Designing a nanobody against a TPM domain-containing protein

The target was a TPM domain-containing protein from Betaproteobacteria: MLQLWIRWLRHRWADDAVRQLPSGLSDRLAAHVRRGERTHSGEIRVSIESALPGSYLLQSAGMKTLVRQRAVDEFSRLRVWDTEYNNGVLIYLCLAERAIELVADRGIQHKVDDTYWAELIGTLGESLQAGRWETGLCTAIDAVSQTLQTHFPLASGQHNPNELSDTPSIR

The starting nanobody, numbered sequentially along its chain, was: QVQLQESGGGLVQAGGSLRLSCAASGSSIIDITVGWYRQAPGKQREFVAISFGSRTHYAGSVKGRFTISRDNAKNTVYLQMNSLEPEDTAVYYCNVIRNGENYWGQGTQVTVSA

Co-folded model of the target and the binder:
């Protein structure tokens, strides 16, 4: 009971956290995604939220489970599944929980060494803790782009059809 | 605008060691993802090692034998390859990612004889 109340208050006070992000961050992240997409056929999306929705906070599951579930729901909402080779990747941040999740679709999930994503997320987490938000996210996007290029390269002159969906979701 | 120059490849006996170098110009490699990939004849290019700034990751086939490192003062990335096996024979490529752009070296041949 007390833990649920503390959890709920933390998310209510975090509602404006995305307003603290640097001006123009969304456009700069989208540019990084778009440049990487010149080399691979996948999709990379970024979703940054101040807090989990109230409906998640009413559930009895642990916060780690709820953040992961929210990342999966955002993957669906942003249509990251809508790729020819099931090679979409979502990077999700919940600012109230200082939590990072990465959701990779089936096509890329099976091609990557089992600890690779953990090391990438860990590096991103260290950058965010040091206050290097843009550098950390851009480095993470670049690393995901390289992974997609390795497994899903574009031939010379081919075009990635997903360019218009690269803008981060920030709420 | 980033140029990569690889060196250190060659012929070596199984069980031997080589150190590959990749000199970068046109940009600093500080806090940039750097890596090594390889391609054997008739196979797809495969991941070998990557450095995410403070963290590193290795392909399972080379873990414990290969070490990626960098010298930021010399703007150079290294791959120390120990206990080489004939299966490590490939062209090795250096990779740097900067501002969403991938930059590749021309590759250096490593041949491991039985």
């Amino acid at each position: 009971m007390l833990q649920l109340w503390i959890r709920w208050l933390r998310h209510r006070w975090a509602d404006d956290a995305v307003r603290q992000l640097p001006s123009g961050l969304s456009d700069r992240l989208a540019a990084h995604v778009r440049r990487g997409e010149r080399t691979h056929s996948g999709e990379i999306r970024v979703s940054i939220e101040s807090a989990l929705p109230g409906s998640y906070l009413l559930q009895s599951a642990g916060m780690k489970t709820l953040v992961r579930q929210r990342a999966v729901d955002e993957f669906s909402r942003l249509r990251v599944w809508d790729t020819e080779y099931n090679n979409g990747v979502l990077i999700y941040l919940c600012l109230a929980e200082r939590a990072i999740e990465l959701v990779a679709d089936r096509g890329i999930q099976h091609k990557v060494d089992d600890t690779y994503w953990a090391e990438l997320i860990g590096t991103l987490g260290e950058s965010l803790q040091a206050g290097r938000w843009e550098t950390g996210l851009c480095t993470a996007i670049d690393a995901v782009s390289q992974t997609l290029q390795t497994h899903f390269p574009l031939a010379s002159g081919q075009h990635n059809p997903n360019e218009l969906s690269d803008t981060p979701s920030i709420r | 605008q980033v140029q990569l120059q690889e060196s250190g490849g060659g012929l070596v006996q199984a069980g031997g060691s080589l150190r590959l170098s990749c000199a970068a110009s046109g940009s600093s490699i500080i806090d940039i993802t750097v890596g090594w990939y390889r391609q054997a004849p008739g196979k797809q290019r495969e991941f070998v090692a990557i450095s995410f700034g403070s963290r590193t990751h290795y392909a399972g086939s080379v873990k414990g034998r290969f070490t990626i490192s960098r010298d930021n003062a010399k703007n150079t990335v290294y791959l120390q390859m120990n206990s080489l096996e004939p299966e490590d024979t490939a062209v090795y490529y250096c990779n740097v990612i900067r501002n969403g752009e991938n930059y590749w070296g021309q590759g250096t041949q490593v041949t491991v004889s039985a």

All structures and all effects on binding came from prediction, not from measurement.

Mutant 1. Thr56Ser had an essentially neutral predicted effect. Both side chains at this CDR2 position only grazed target Glu119, so the methyl group appeared to contribute little. Elsewhere, binder Asp31 gained a salt bridge to target Arg132, while binder Gly100 lost a backbone hydrogen bond to target Gly36. The starting design was retained.

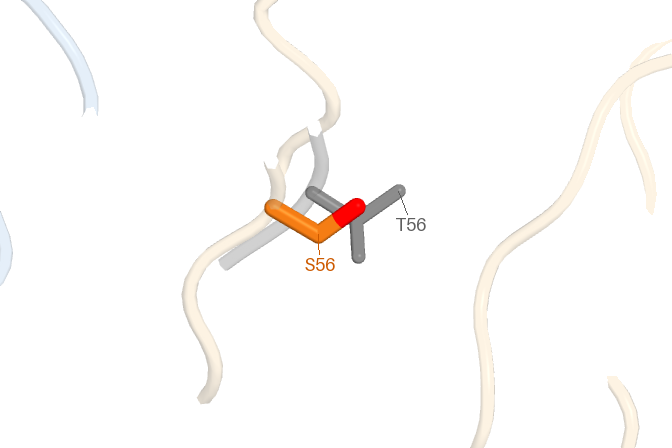
Thr56Ser, with the old side chain gray and the new one orange; target residues, blue in the close-ups, are too distant to be drawn here. Here and below, any dashes link polar atoms that lie close in one sampled model; the discussion ignores those that don't recur across predictions.

Mutant 2. Ile97Tyr was expected to hurt relative to the starting design. In CDR3, the isoleucine had rested against Asp142 and Gln146 on a target helix. With the larger tyrosine, the nanobody could not be placed reliably, which left the cause unclear. The change was set aside.

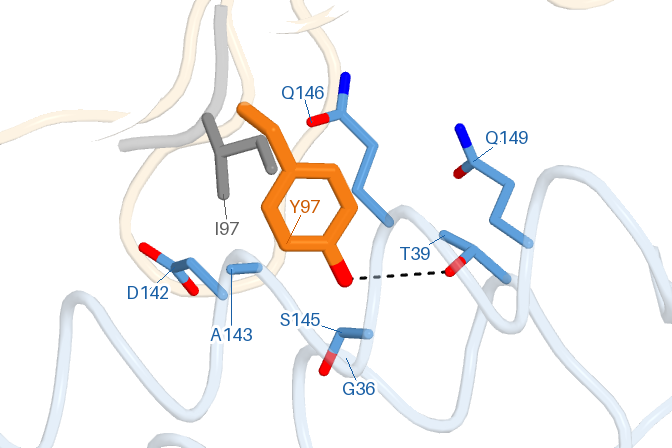
Ile97Tyr near target Thr39, Asp142, Ser145 and Gln146.

Mutant 3. Asp31Trp, in CDR1, was expected to make little difference. The aspartate had only brushed target Thr139. Tryptophan lay against target Arg132 and Thr135 and made a backbone hydrogen bond with Thr139, but binder Arg55 lost its packing with target Thr123. The added surface brought no net gain, and Asp31 stayed.

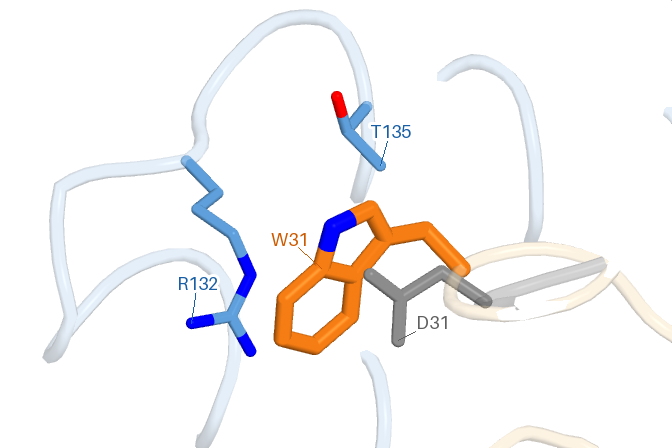
Asp31Trp beside target Arg132 and Thr135.

Mutant 4. The predicted effect of His57Phe was strongly negative. This CDR2 histidine had hydrogen-bonded to Asp113, in a target loop, and also touched target Thr115 and Tyr116. The mutant gave no dependable model of the complex. Phenylalanine keeps a flat ring but lacks histidine's nitrogens, so it may have suited this polar patch poorly. His57 was kept.

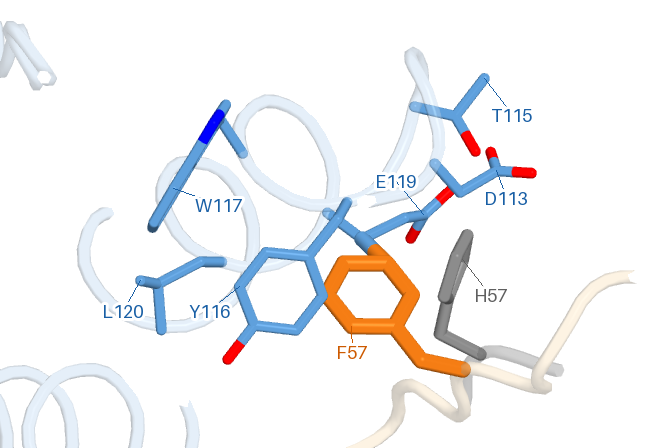
His57Phe near target Asp113, Thr115 and Tyr116.

Mutant 5. Asn102Phe was expected to hurt and was dropped. The CDR3 asparagine had hydrogen-bonded to target Gln149. Phenylalanine spread across target Thr39, Ser145, Gln146 and Gln149 but could not make that bond, and binder Phe52 lost contact with target Ala143. A nonpolar ring among polar side chains was probably a poor exchange for a small amide.

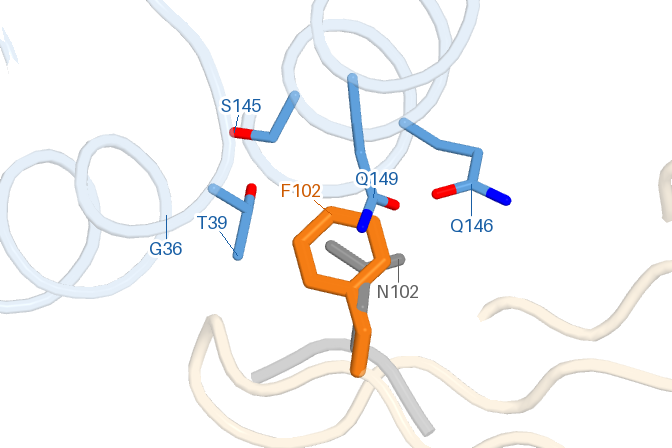
Asn102Phe among target Thr39, Ser145, Gln146 and Gln149.

Mutant 6. For Thr33Gln, the predicted effect was large and negative. The CDR1 threonine had made only light contact with target Thr139 and Ala143, and with glutamine the binding geometry became uncertain. A residue that touches lightly can still have little room to grow, and the longer side chain may have crowded the target helix. The change was discarded.

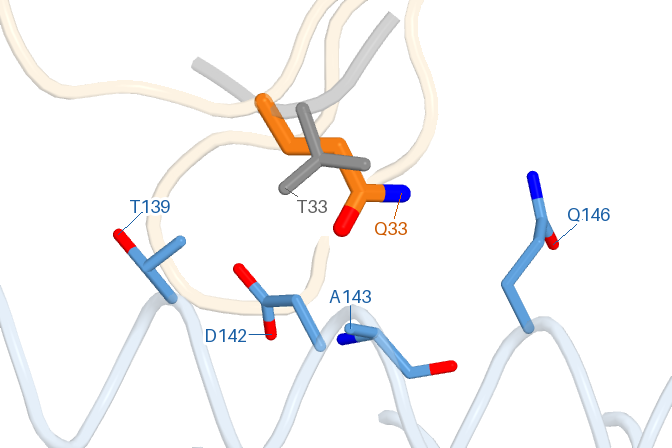
Thr33Gln facing target Thr139, Asp142, Ala143 and Gln146.

Mutant 7. Arg55Phe/Tyr58Val, both in CDR2, was expected to hurt badly. Arg55 had stretched along target Glu119, Gly122 and Thr123, forming salt bridges with Glu119 and Glu126, whereas Tyr58 had no consistent contact with the target. No reliable complex emerged. A nonpolar ring beside acidic residues was a plausible cause, but Tyr58Val could also have disturbed the nanobody itself. Neither change was kept.

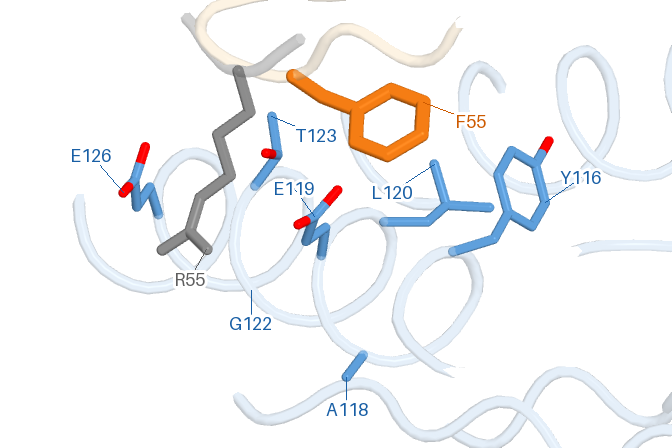
Arg55Phe near target Glu119, Gly122, Thr123 and Glu126.

Mutant 8. Phe52Leu/Ile97Tyr was expected to help, and it replaced the starting sequence as the best design so far. In CDR2, leucine kept phenylalanine's contacts with target Tyr116, Glu119 and Thr123, gave up Leu120 and Ala143, and added a backbone hydrogen bond with Thr123. Tyr97 lay along target Asp142, Ser145 and Gln146 and hydrogen-bonded to Thr39 on another helix. Binder Asp31 gained the salt bridge to target Arg132, while binder Tyr37 lost its hold on target Gln146 and binder Gly100 its bond to target His32.

Ile97Tyr alone had been unfavorable, so the smaller leucine may have let the nanobody settle in a way that accommodated tyrosine. Phe52Leu was never tried alone, and the credit belonged to the pair.

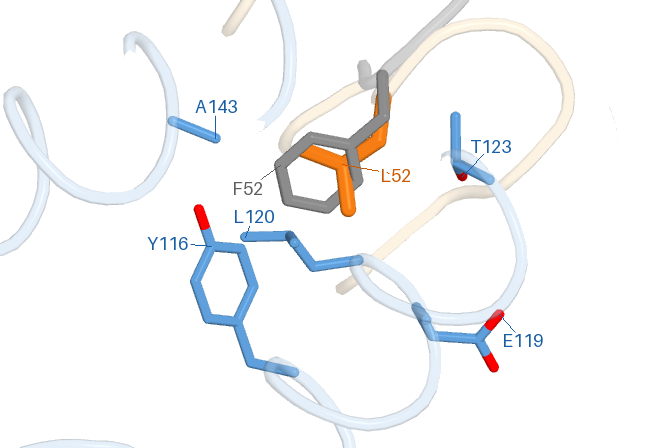
Phe52Leu against target Tyr116, Glu119, Leu120, Thr123 and Ala143.

Mutant 9. Ser54Lys had a strongly negative predicted effect against the new best design and was rejected. The CDR2 serine had hydrogen-bonded to target Glu126, and the lysine mutant had no well-defined placement on the target. Although lysine complements glutamate in charge, it may have been too long for a gap that a short hydroxyl side chain already spanned.

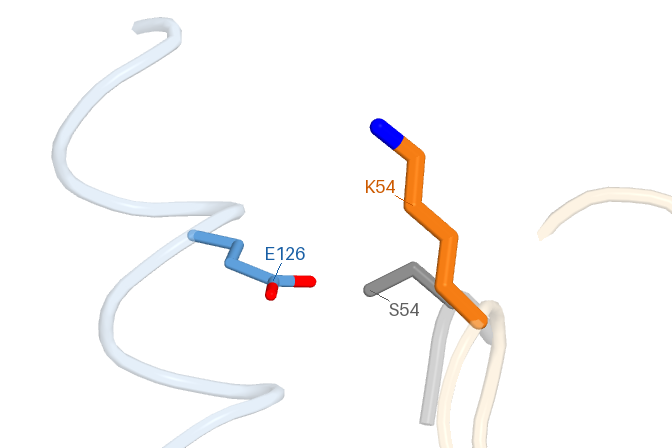
Ser54Lys beside target Glu126.

Mutant 10. Asn102His was expected to hurt considerably, so Asn102 stayed. The asparagine had still been hydrogen-bonded to target Gln149, but with histidine the modelled complex was unreliable. Histidine can form hydrogen bonds, so polarity alone was evidently not enough. Taken with Asn102Phe, this suggested that the site preferred the size and geometry of an amide to a ring.

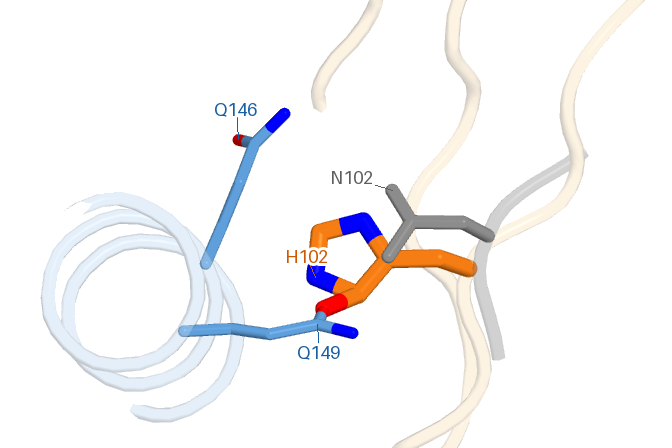
Asn102His near target Gln146 and Gln149.

Mutant 11. The predicted effect of Arg55Asn was negative. The short, neutral asparagine touched target Tyr116 and Glu119 but lacked arginine's salt bridges and its reach to Gly122 and Thr123. The nanobody also shifted: binder Leu52 lost its contacts with target Tyr116 and Glu119 and its bond to Thr123, and met Thr139 instead. Binder Phe47 and Ile50 picked up target Thr150 and Gln146, respectively. Arginine, which was kept, seemed to help hold CDR2 in position.

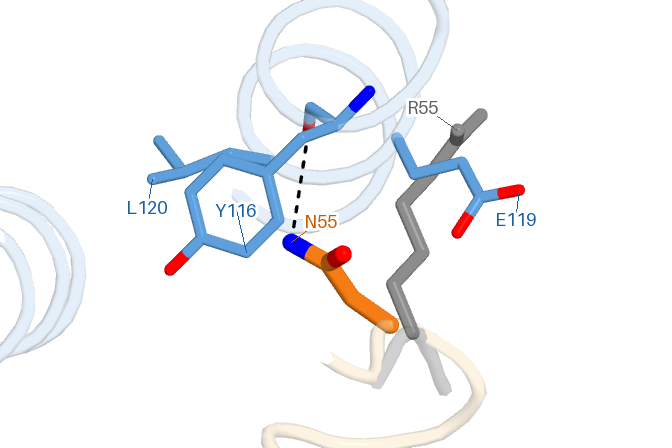
Arg55Asn near target Tyr116, Glu119 and Leu120, with the old binder laid onto the new pose.

Mutant 12. Thr56Ser, now made on the Phe52Leu/Ile97Tyr design, was expected to help. Serine skimmed target Glu119 just as threonine had, and the contacts did not explain the gain. The change that had been neutral in the starting sequence became part of the best design so far.

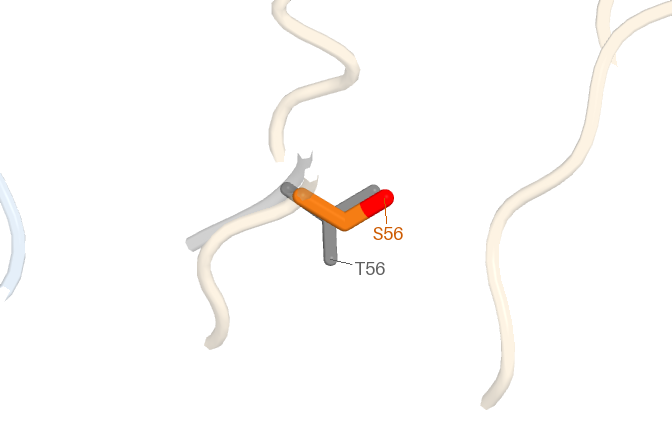
Thr56Ser, with no target residue near enough to be drawn.

Mutant 13. Ser54Lys/Asn102His had a large negative predicted effect. It replaced the side chains that hydrogen-bonded to target Glu126 and Gln149, and no trustworthy binding arrangement was found. Each change had been damaging alone, and combining them in the Ser56 background offered no rescue. Both were left out.

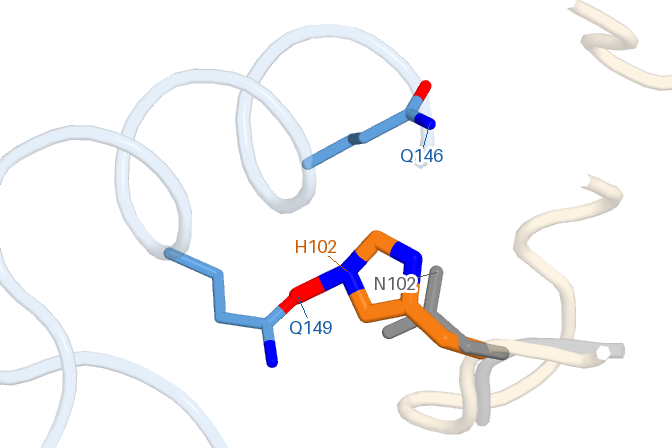
Asn102His next to target Gln146 and Gln149.

Mutant 14. Arg98Ser/Gly100Asp, in CDR3, was expected to hurt severely and was not kept. Arg98 had lightly touched target Asp142, while Gly100 had sat at the edge of contact with target Arg35, Gly36, Thr39 and Asp142. The mutant's position on the target was uncertain. Removing a positive charge and adding a negative one near Asp142 may have been unfavorable, or the loop may have needed glycine's small size and flexibility. The changes were not tested separately.

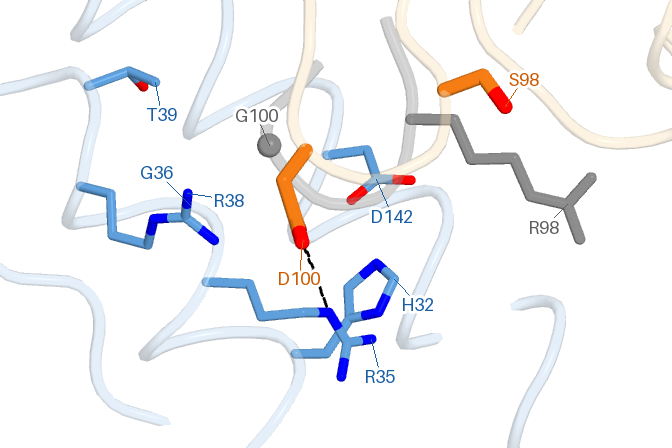
Arg98Ser/Gly100Asp near target Arg35, Gly36, Thr39 and Asp142.

Mutant 15. With Ile32Asn/His57Arg, the predicted effect was strongly negative. In CDR1, Asn32 lost isoleucine's faint contact with target Thr139. Arg57 touched only target Tyr116, whereas histidine had also reached Asp113 and Thr115. Binder Leu52 and Arg55 lost, respectively, their packing and salt bridge with target Glu119. Binder Tyr37 took over from Asn95 in bonding to target Gln146, and binder Asn99 gained contacts with target His32 and Arg35. A loosened CDR2 was one possible explanation, though either change could have been responsible. Both were discarded.

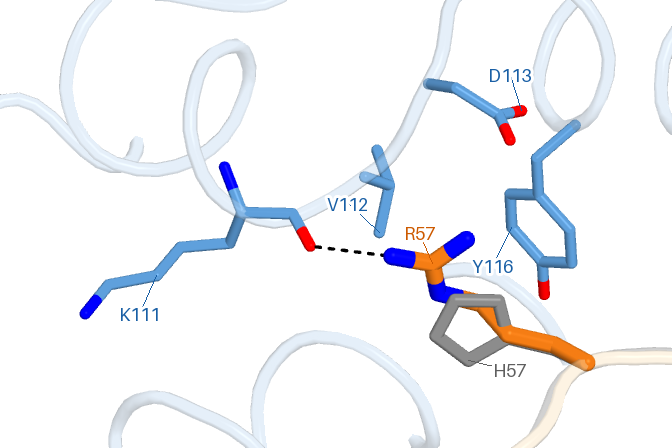
His57Arg near target Asp113 and Tyr116, with the old binder laid onto the new pose.

Mutant 16. Thr33Asn was expected to help, giving a new best design so far. Its own contacts remained faint, moving from target Thr139 and Gln146 to Thr139 and Ala143. The clearer gains lay elsewhere: binder Tyr37, in the framework, hydrogen-bonded to target Gln146, and binder Asn99 added a hydrogen bond and packing with target Arg35. The benefit was therefore probably indirect. Asparagine is one methylene shorter than the glutamine of mutant 6, which fitted the idea of limited room, although the backgrounds differed.

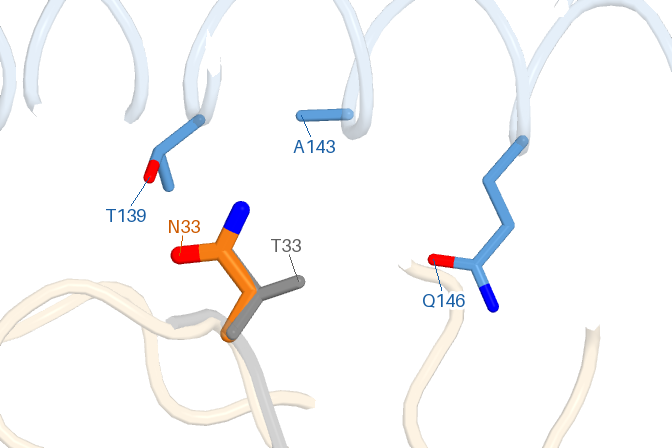
Thr33Asn facing target Thr139, Ala143 and Gln146.

Mutant 17. Arg55His was expected neither to help nor to hurt appreciably. Histidine gave up the salt bridges but stayed against target Glu119 and Gly122 and hydrogen-bonded to Thr123. Binder His57 gained a hydrogen bond to target Glu119, while binder Leu52 lost its packing with target Thr123. Set beside Arg55Asn, this suggested that polar contact along this stretch of helix mattered more than the salt bridges themselves. Arginine was retained.

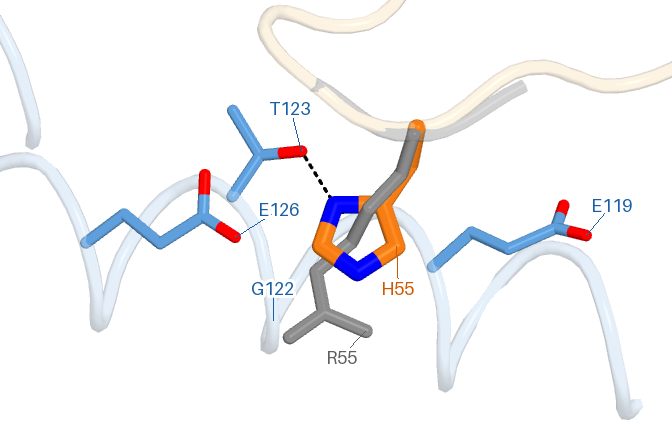
Arg55His along target Glu119, Gly122, Thr123 and Glu126.

Mutant 18. The predicted effect of the reversion Ser56Thr was about neutral. Either residue made only marginal contact with target Glu119, although with threonine binder Leu52 no longer packed against target Thr123. Serine was kept, but its advantage in mutant 12 appeared to depend on the background.

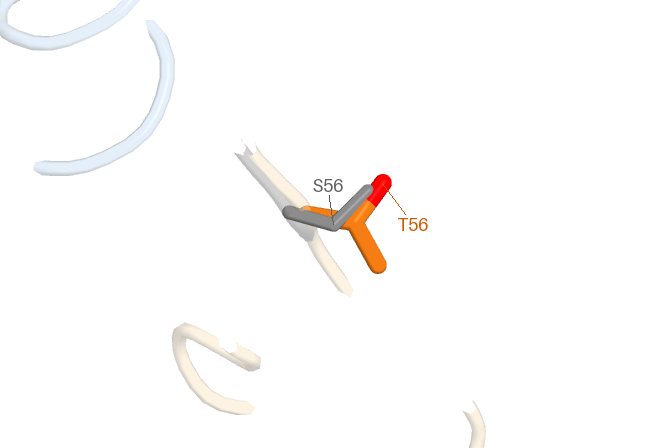
Ser56Thr, with no target residue close enough to appear.

The best design overall was mutant 16, carrying Thr33Asn/Phe52Leu/Thr56Ser/Ile97Tyr. It was predicted to bind far better than the start, and its interface was modelled with confidence. Its sequence was: QVQLQESGGGLVQAGGSLRLSCAASGSSIIDINVGWYRQAPGKQREFVAISLGSRSHYAGSVKGRFTISRDNAKNTVYLQMNSLEPEDTAVYYCNVYRNGENYWGQGTQVTVSA

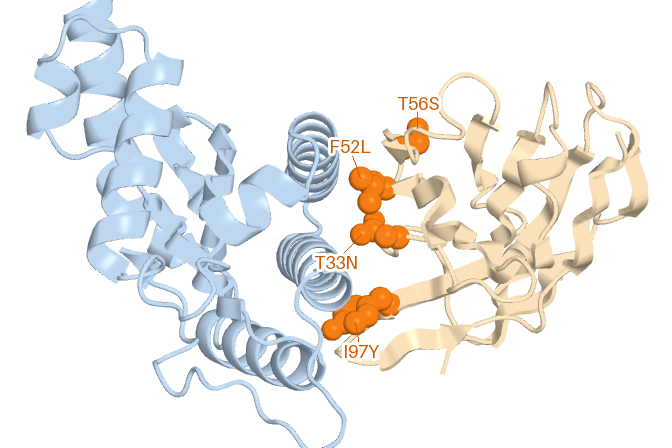
The final complex, with the target pale blue, the binder pale orange and the side chains that differ from the start as orange spheres.

On the target helix running through Tyr116 to Glu126, the predictions favored a largely polar CDR2 with one hydrophobic contact point. Binder Leu52 lay against target Tyr116, Glu119 and Thr123, and a short serine at binder position 54 bonded to target Glu126. Position 55 accepted arginine or histidine along target Glu119 to Thr123, position 57 favored histidine beside target Asp113 and Tyr116, and position 56 took serine or threonine.

Across the rest of the site, the predictions favored well-placed hydrogen bonds. Binder Tyr97, in combination with Leu52, linked target Thr39 to the helix bearing Asp142 and Gln146. Binder Tyr37 and Asn95 bonded to target Gln146, Asn99 to target His32, Arg35 and Asp142, and Asn102 to target Gln149. In CDR1, Asp31 paired with target Arg132, though tryptophan was tolerated in the starting design, and position 33 favored a compact asparagine.

The predictions argued against longer side chains at binder positions 33 and 54, rings at 102, phenylalanine at 57, asparagine at 55, and tyrosine at 97 while Phe52 remained. The pairs Arg55Phe/Tyr58Val, Arg98Ser/Gly100Asp and Ile32Asn/His57Arg were also disfavored. Overall, the modelled target rewarded side chains of fitting length and polarity more than added bulk or charge.